The target is a bacterial TrmH family RNA methyltransferase.

Target sequence: MLVLAPLRSNVNLSRIVRLCGCAGIPELIHCGQGKVDREIARDAADYVQVVQRRSLLPVLKQLRQDGFRMAGLEQTTGSQCLYDYSFAPKTALVIGAEREGLSQDELNALDDVIEIPVYGQPYSFNVATATTMAVYEYCRQYPNG

Starting binder sequence: MTQAEIEAYYRDAIIAIAYEENLLENELKENGDKLSEGEKRRIRRRIDELADLLMDLFAEWRRLQ

Here is the predicted structure of the unmutated complex.
């Protein structure tokens, strides 16, 4: 399951929709008012459902009740390295806003915080790129699923 | 190639593309005021091309599974 904080960029949202199409993820939850650009999302715009919700915290509470382990993708002190992280089979991957990331209340609602190590350079990746790397790692751990 | 070799190859390629994209995005953020509109357009176009390539690699890897 993929859950997005409000994204400011329709480009980033559309790239994540295309990622869902490539990964076989039939829907994602977006807690914002983005529009999917078909030129970017390609055929995935027809297959992937973007479920809009008003805010992230109630979504996280519902997903916990549904038995998801919630893993946030954020570069913080104390986060775990993506490549050393063992995903639970029922994982909700939570993506923060492009610049604000995840609020402290949102971080407190997560089970785990994952970071992508930056080889040679200290800056974070673009949100859609970081999401792609995390989804690839999940799919590598669960190739059938 | 073995499955492990395939996974390492695609992960390394994805990381390399992600780093190239990140460098170009930083160039726009740090030096955007010093770039012409034409130069900025070319950089944004290259970023879009790298994003497409990343998705193509992911899709190619999925087909090999």
């Amino acid at each position: 399951m993929l859950v997005l904080a409000p994204l400011r960029s329709n480009v980033n949202l559309s790239r994540i929709v295309r990622l869902c199409g490539c990964a076989g993820i039939p829907e994602l939850i977006h807690c914002g008012q983005g529009k999917v650009d078909r030129e970017i999302a390609r055929d995935a715009a027809d297959y992937v459902q973007v479920v809009q919700r008003r805010s992230l915290l109630p979504v996280l509470k519902q997903l916990r009740q549904d038995g998801f382990r919630m893993a946030g993708l954020e570069q913080t002190t104390g986060s775990q390295c993506l490549y050393d992280y063992s995903f639970a089979p029922k994982t909700a991957l939570v993506i923060g806003a492009e610049r604000e990331g995840l609020s402290q209340d949102e971080l407190n609602a997560l089970d785990d915080v994952i970071e992508i190590p930056v080889y040679g350079q200290p800056y974070s990746f673009n949100v859609a790129t970081a999401t792609t790397m995390a989804v690839y790692e999940y799919c590598r751990q669960y190739p059938n699923g | 190639m073995t499955q492990a070799e395939i996974e390492a190859y695609y992960r390394d390629a994805i990381i390399a593309i992600a780093y190239e994209e990140n460098l170009l995005e930083n160039e726009l953020k740090e030096n955007g005021d010093k770039l012409s509109e034409g130069e900025k357009r070319r950089i944004r176009r290259r970023i879009d091309e790298l994003a497409d390539l990343l998705m193509d690699l992911f899709a190619e890897w999925r087909r090999l599974q």

Every structure, gain, loss and tie described here is a computational estimate, not a measurement.

Q: Which better describes the mutant with E25→M in the binder's first helix and M55→L in its second: a stronger binder than the starting design, or a weaker one?

A: A stronger binder, by prediction, and it becomes the incumbent, the design that further changes build on. M25 rests against target N126, as the glutamate did. L55 keeps the methionine's contacts with target R18 and L19 but trades T132 for R15. Several polar contacts shift elsewhere, and neither change can be credited alone.

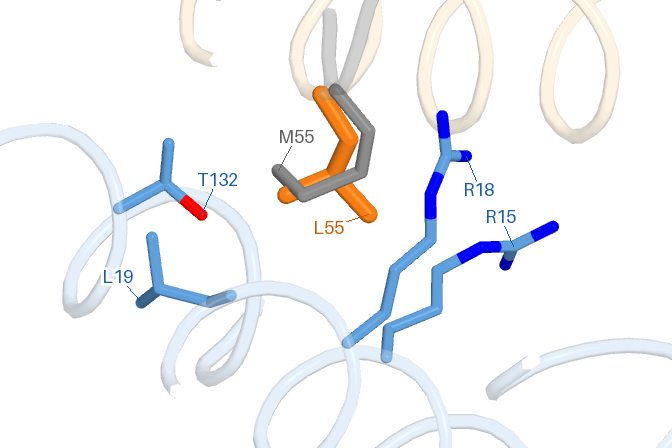
M55→L beside target R15, R18, L19 and T132, with the old side chain gray, the new one orange and target residues blue. Each close-up shows one of several predicted models, with close polar atoms joined by dashes; a bond that most other predictions lack is treated as absent in the text.

Q: Does predicted binding get worse or better with D52→W, in the second helix?

A: Worse, most likely, so D52 stays. The aspartate forms a salt bridge with target R15, whereas tryptophan lies against target R18, I40 and R42. This arginine-rich patch seems to prefer a negative charge to a large ring.

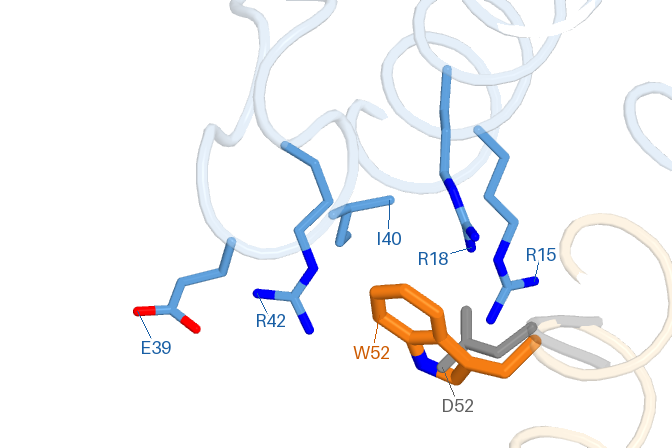
D52→W with target R15, R18, I40 and R42.

Q: Is the F58→K mutant, also in the second helix, predicted to bind worse than the incumbent?

A: Yes, far worse. F58 sits among target L19, C22, A23, V135 and Y136, a largely nonpolar pocket. The mutant cannot be placed reliably on the target, so its contacts are unknown, but the cost of burying a charge is a likely cause.

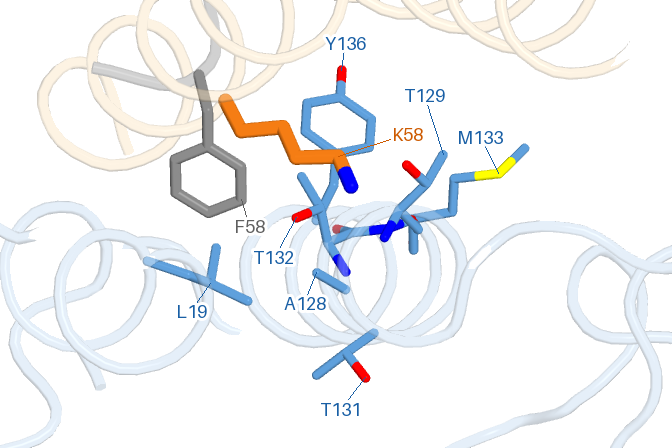
F58→K laid onto the earlier design's pose, near target L19, T132, M133 and Y136.

Q: How does F58→M compare with the incumbent in predicted affinity?

A: It matches the incumbent closely, and F58 is kept. Methionine still reaches target A23, V135 and Y136, giving up L19 and C22 while adding C139. The pocket apparently needs hydrophobic bulk, which does not have to be aromatic.

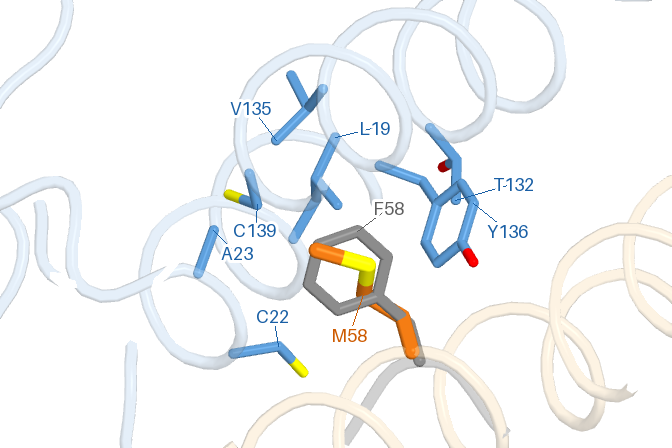
F58→M among target L19, C22, A23, V135, Y136 and C139.

Q: Should we expect the mutant with N26→Y and E30→Y, both in the first helix, to bind worse than the incumbent?

A: No, expect about the same, and neither change is kept. Both tyrosines touch target Y123, as the original residues do, and position 26 loses target P122. Larger rings against the same partner bring no evident net benefit.

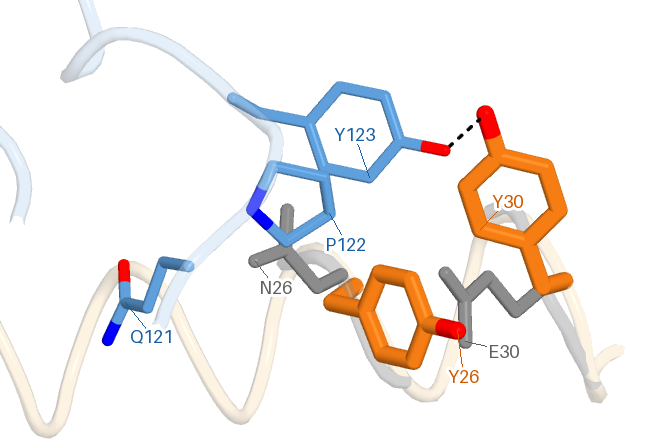
N26→Y and E30→Y beside target Q121, P122 and Y123.

Q: Is the I15→F mutant, in the first helix, a stronger or a weaker binder than the incumbent?

A: Neither; it is predicted to bind equivalently, and I15 remains. Isoleucine touches target Y83, and phenylalanine extends to M133 and Y136 as well. Binder A18 meanwhile loses target F125, which may offset the added packing.

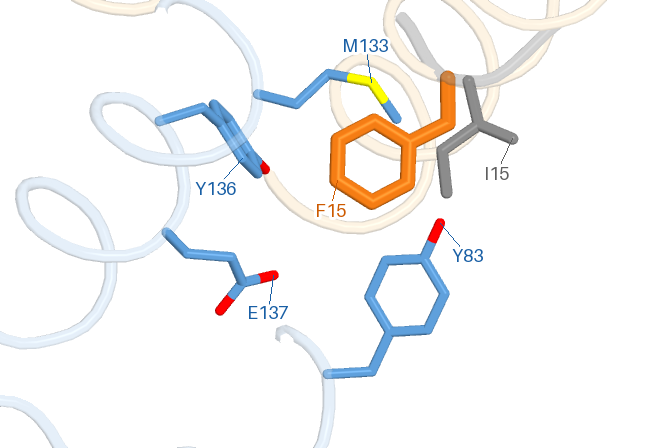
I15→F with target Y83, M133, Y136 and E137.

Q: Can you tell me whether binding gets worse or better with R11→V and Y19→F together, in the first helix?

A: Worse, the prediction says, so both are dropped. V11 still touches target Y136, and F19 still meets target Y119 and F125. Without its hydroxyl, however, position 19 cannot hydrogen-bond to the backbone of target P117. That loss may matter, though it cannot be separated from the removal of the arginine.

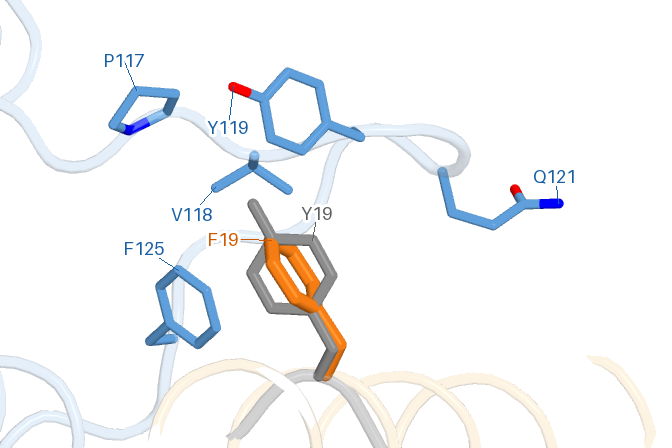
Y19→F near target P117, Y119 and F125.

Q: Is the N22→M mutant, in the first helix, worse at binding the target than the incumbent?

A: No, it is predicted to be better and becomes the new incumbent. Asparagine hydrogen-bonds to target Q121 and the backbone of Y123, and touches F125. Methionine gives up those bonds and lies along target V118, Y123, S124 and F125. A flexible nonpolar chain plausibly fits this loop better than an amide, which must shed water to make its bonds.

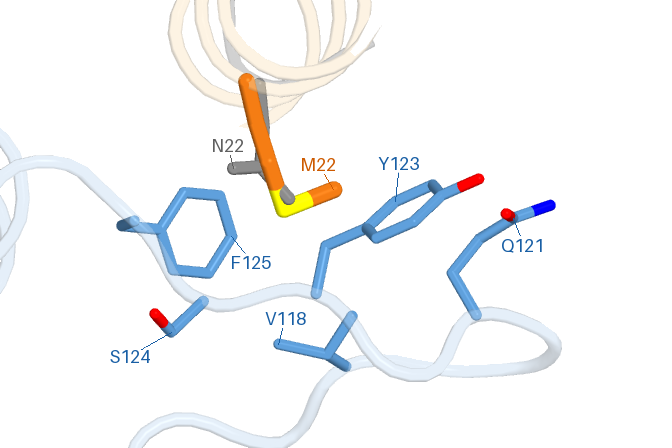
N22→M among target V118, Q121, Y123, S124 and F125.

Q: How does the mutant with L23→Y in the first helix and D56→Y in the second compare with the incumbent in affinity?

A: Its computed affinity falls short, and it is set aside. L23 touches target Y123, but its replacement finds no lasting partner. D56 forms a salt bridge with target R18, which Y56 only grazes. Either loss could be responsible.

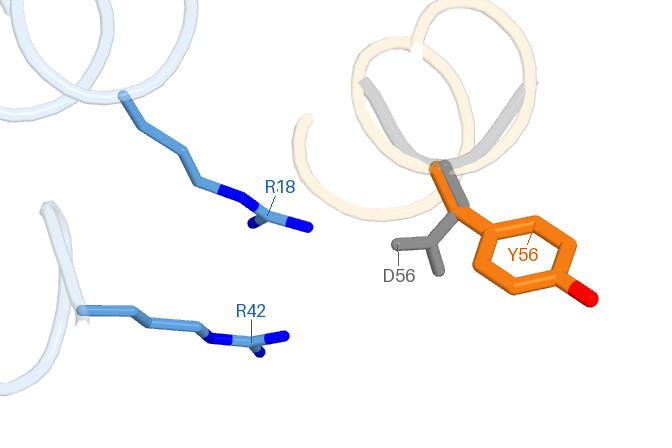
D56→Y with target R18 and R42.

Q: Should R62→L, in the second helix, be expected to bind worse than the incumbent?

A: Yes, far worse. R62 hydrogen-bonds to the backbone of target A23 and P143 and leans on C139, while leucine only contacts target C22. A shorter side chain with no hydrogen-bond donors probably cannot anchor this end of the helix.

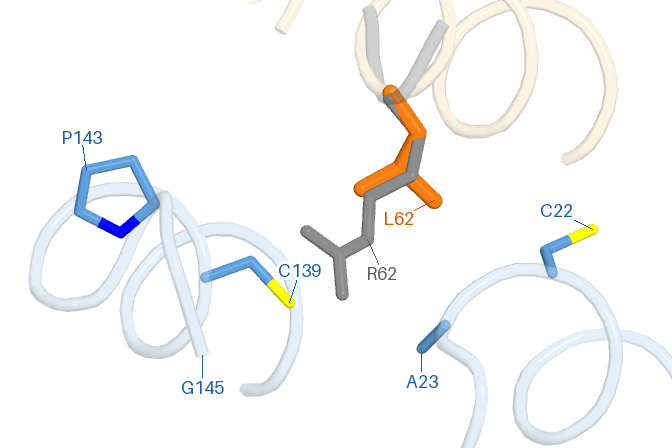
R62→L near target C22, A23, C139 and P143.

Q: Which better describes E7→K, early in the first helix: a stronger binder than the incumbent, or a weaker one?

A: Neither; modelled binding is equivalent, and the change is not kept. Both residues touch target R140 and hydrogen-bond through their own backbone to target Y136. Lysine adds a bond to the backbone of R140, yet neither that nor the reversed charge makes an evident difference.

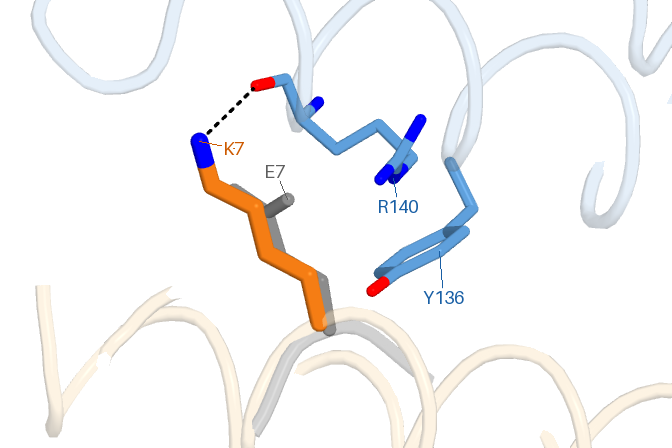
E7→K beside target Y136 and R140.

Q: Does predicted binding get worse or better with E7→N?

A: Better, most likely, and this mutant takes over as the incumbent. N7 makes the same contacts with target Y136 and R140 as the glutamate, so the local contacts do not explain the gain. Farther away, binder F58 picks up target T132, binder R62 settles against target A23, and binder Q65 bonds to the backbone of target C139, perhaps reflecting a small shift in seating.

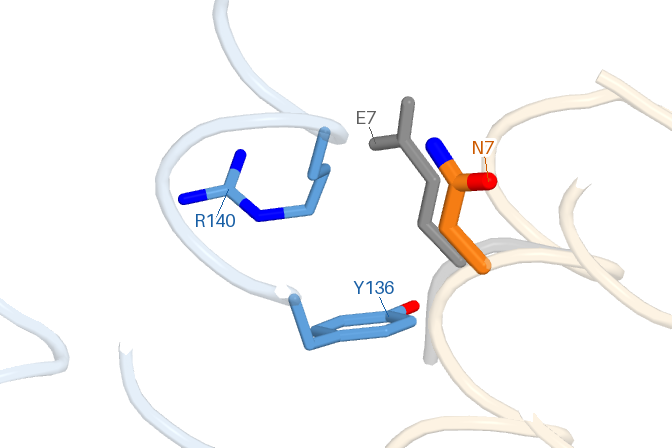
E7→N beside target Y136 and R140.

Q: Is L23→S, in the first helix, worse at binding than the incumbent?

A: No, it is computed to be equivalent, and L23 stays. In this incumbent the leucine touches target Q121, while serine has no consistent contact. That packing appears to contribute little.

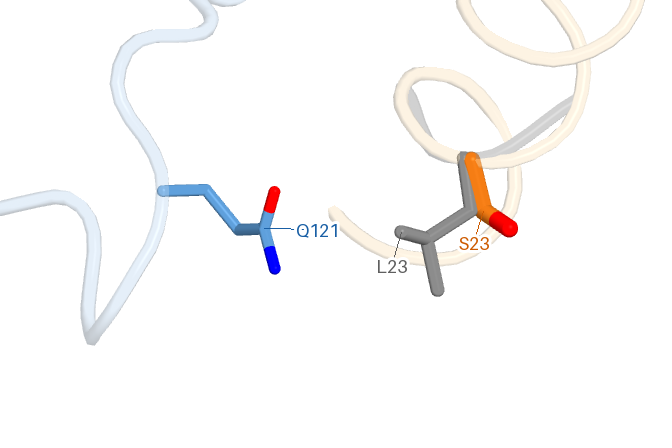
L23→S with target Q121.

Q: How does the mutant with A18→L in the first helix and L55→E in the second compare with the incumbent in predicted affinity?

A: It falls far short. A18 fits against target F125 and M133, and L55 against target R15, R18 and L19, but the mutant has no dependable bound arrangement. Leucine may crowd a space suited to alanine, or glutamate may be too polar beside target L19 despite the nearby arginines. The pair leaves both possibilities open.

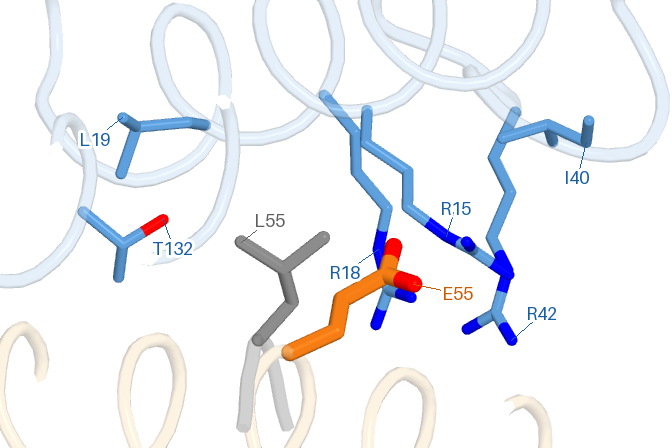
L55→E laid onto the earlier design's pose, near target R15, R18, L19 and T132.

Q: May I ask whether W61→Y, in the second helix, should bind worse than the incumbent?

A: No, the prediction is about the same, and W61 is retained. Tryptophan spans target Y136, C139 and R140, whereas tyrosine reaches only Y136. A smaller aromatic ring seems sufficient here.

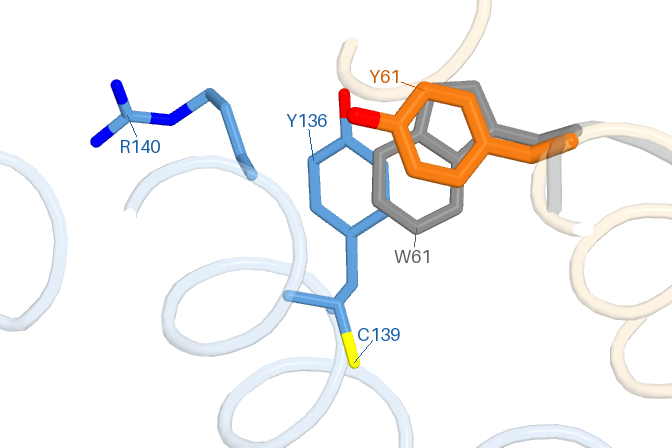
W61→Y with target Y136, C139 and R140.

Q: Is R11→P, in the first helix, a stronger or a weaker binder than the incumbent?

A: A much weaker one, by prediction. In the incumbent, R11 lies against target Y83 and Y136 and forms a salt bridge with E137. Proline merely brushes Y136, and binder N7 and I15 lose their contacts too. Because proline lacks the backbone hydrogen that a helix relies on, distortion may compound the loss of the arginine.

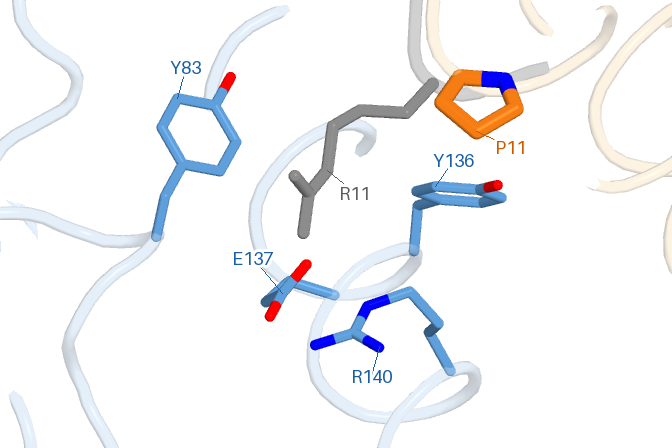
R11→P near target Y83, Y136, E137 and R140.

Q: Does modelled binding get worse or better with M25→T in the first helix and L54→H in the second?

A: Much worse, most likely. T25 no longer holds the methionine's contact with target N126. H54 still meets target T129 and T132, but puts a polar ring where leucine offers a nonpolar surface. The damage could come from either change or both.

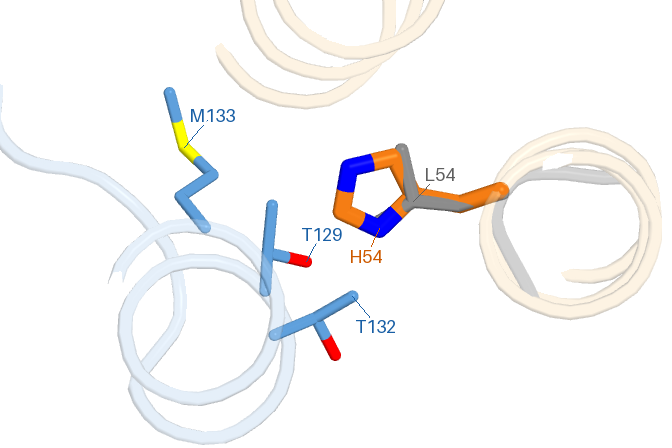
L54→H with target T129, T132 and M133.

The best design overall carries E7→N, N22→M, E25→M and M55→L. It is predicted to bind far better than the starting design, and its interface is modelled with confidence.

Final binder sequence: MTQAEINAYYRDAIIAIAYEEMLLMNELKENGDKLSEGEKRRIRRRIDELADLLLDLFAEWRRLQ

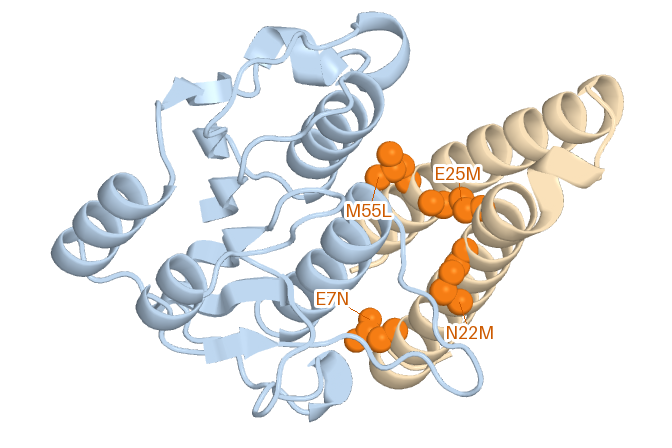
The whole final complex, with the target pale blue, the binder pale orange and the side chains that differ from the start as orange spheres.

The predictions favor a binder with a hydrophobic center and specific polar contacts around it. On the second helix, position 58 needs nonpolar bulk, phenylalanine or methionine, against target A23, V135 and Y136. Leucines at 54 and 55 flank it, although they are tested only in paired changes. Position 61 accepts tryptophan or tyrosine. Arginine is favored at 62 to reach the target's backbone, and aspartate at 52, and probably 56, to meet target R15, R18 and R42.

On the first helix, the predictions favor methionine at 22 along the target loop from V118 to F125, and asparagine at 7 for reasons that remain unclear. Binder R11, A18, Y19 and M25 are worth keeping on less direct evidence, while larger rings at 15, 26 and 30 offer no clear gain. The things to avoid are lysine at 58, proline at 11, leucine at 62 and tryptophan at 52, along with the pairings of A18→L with L55→E and M25→T with L54→H.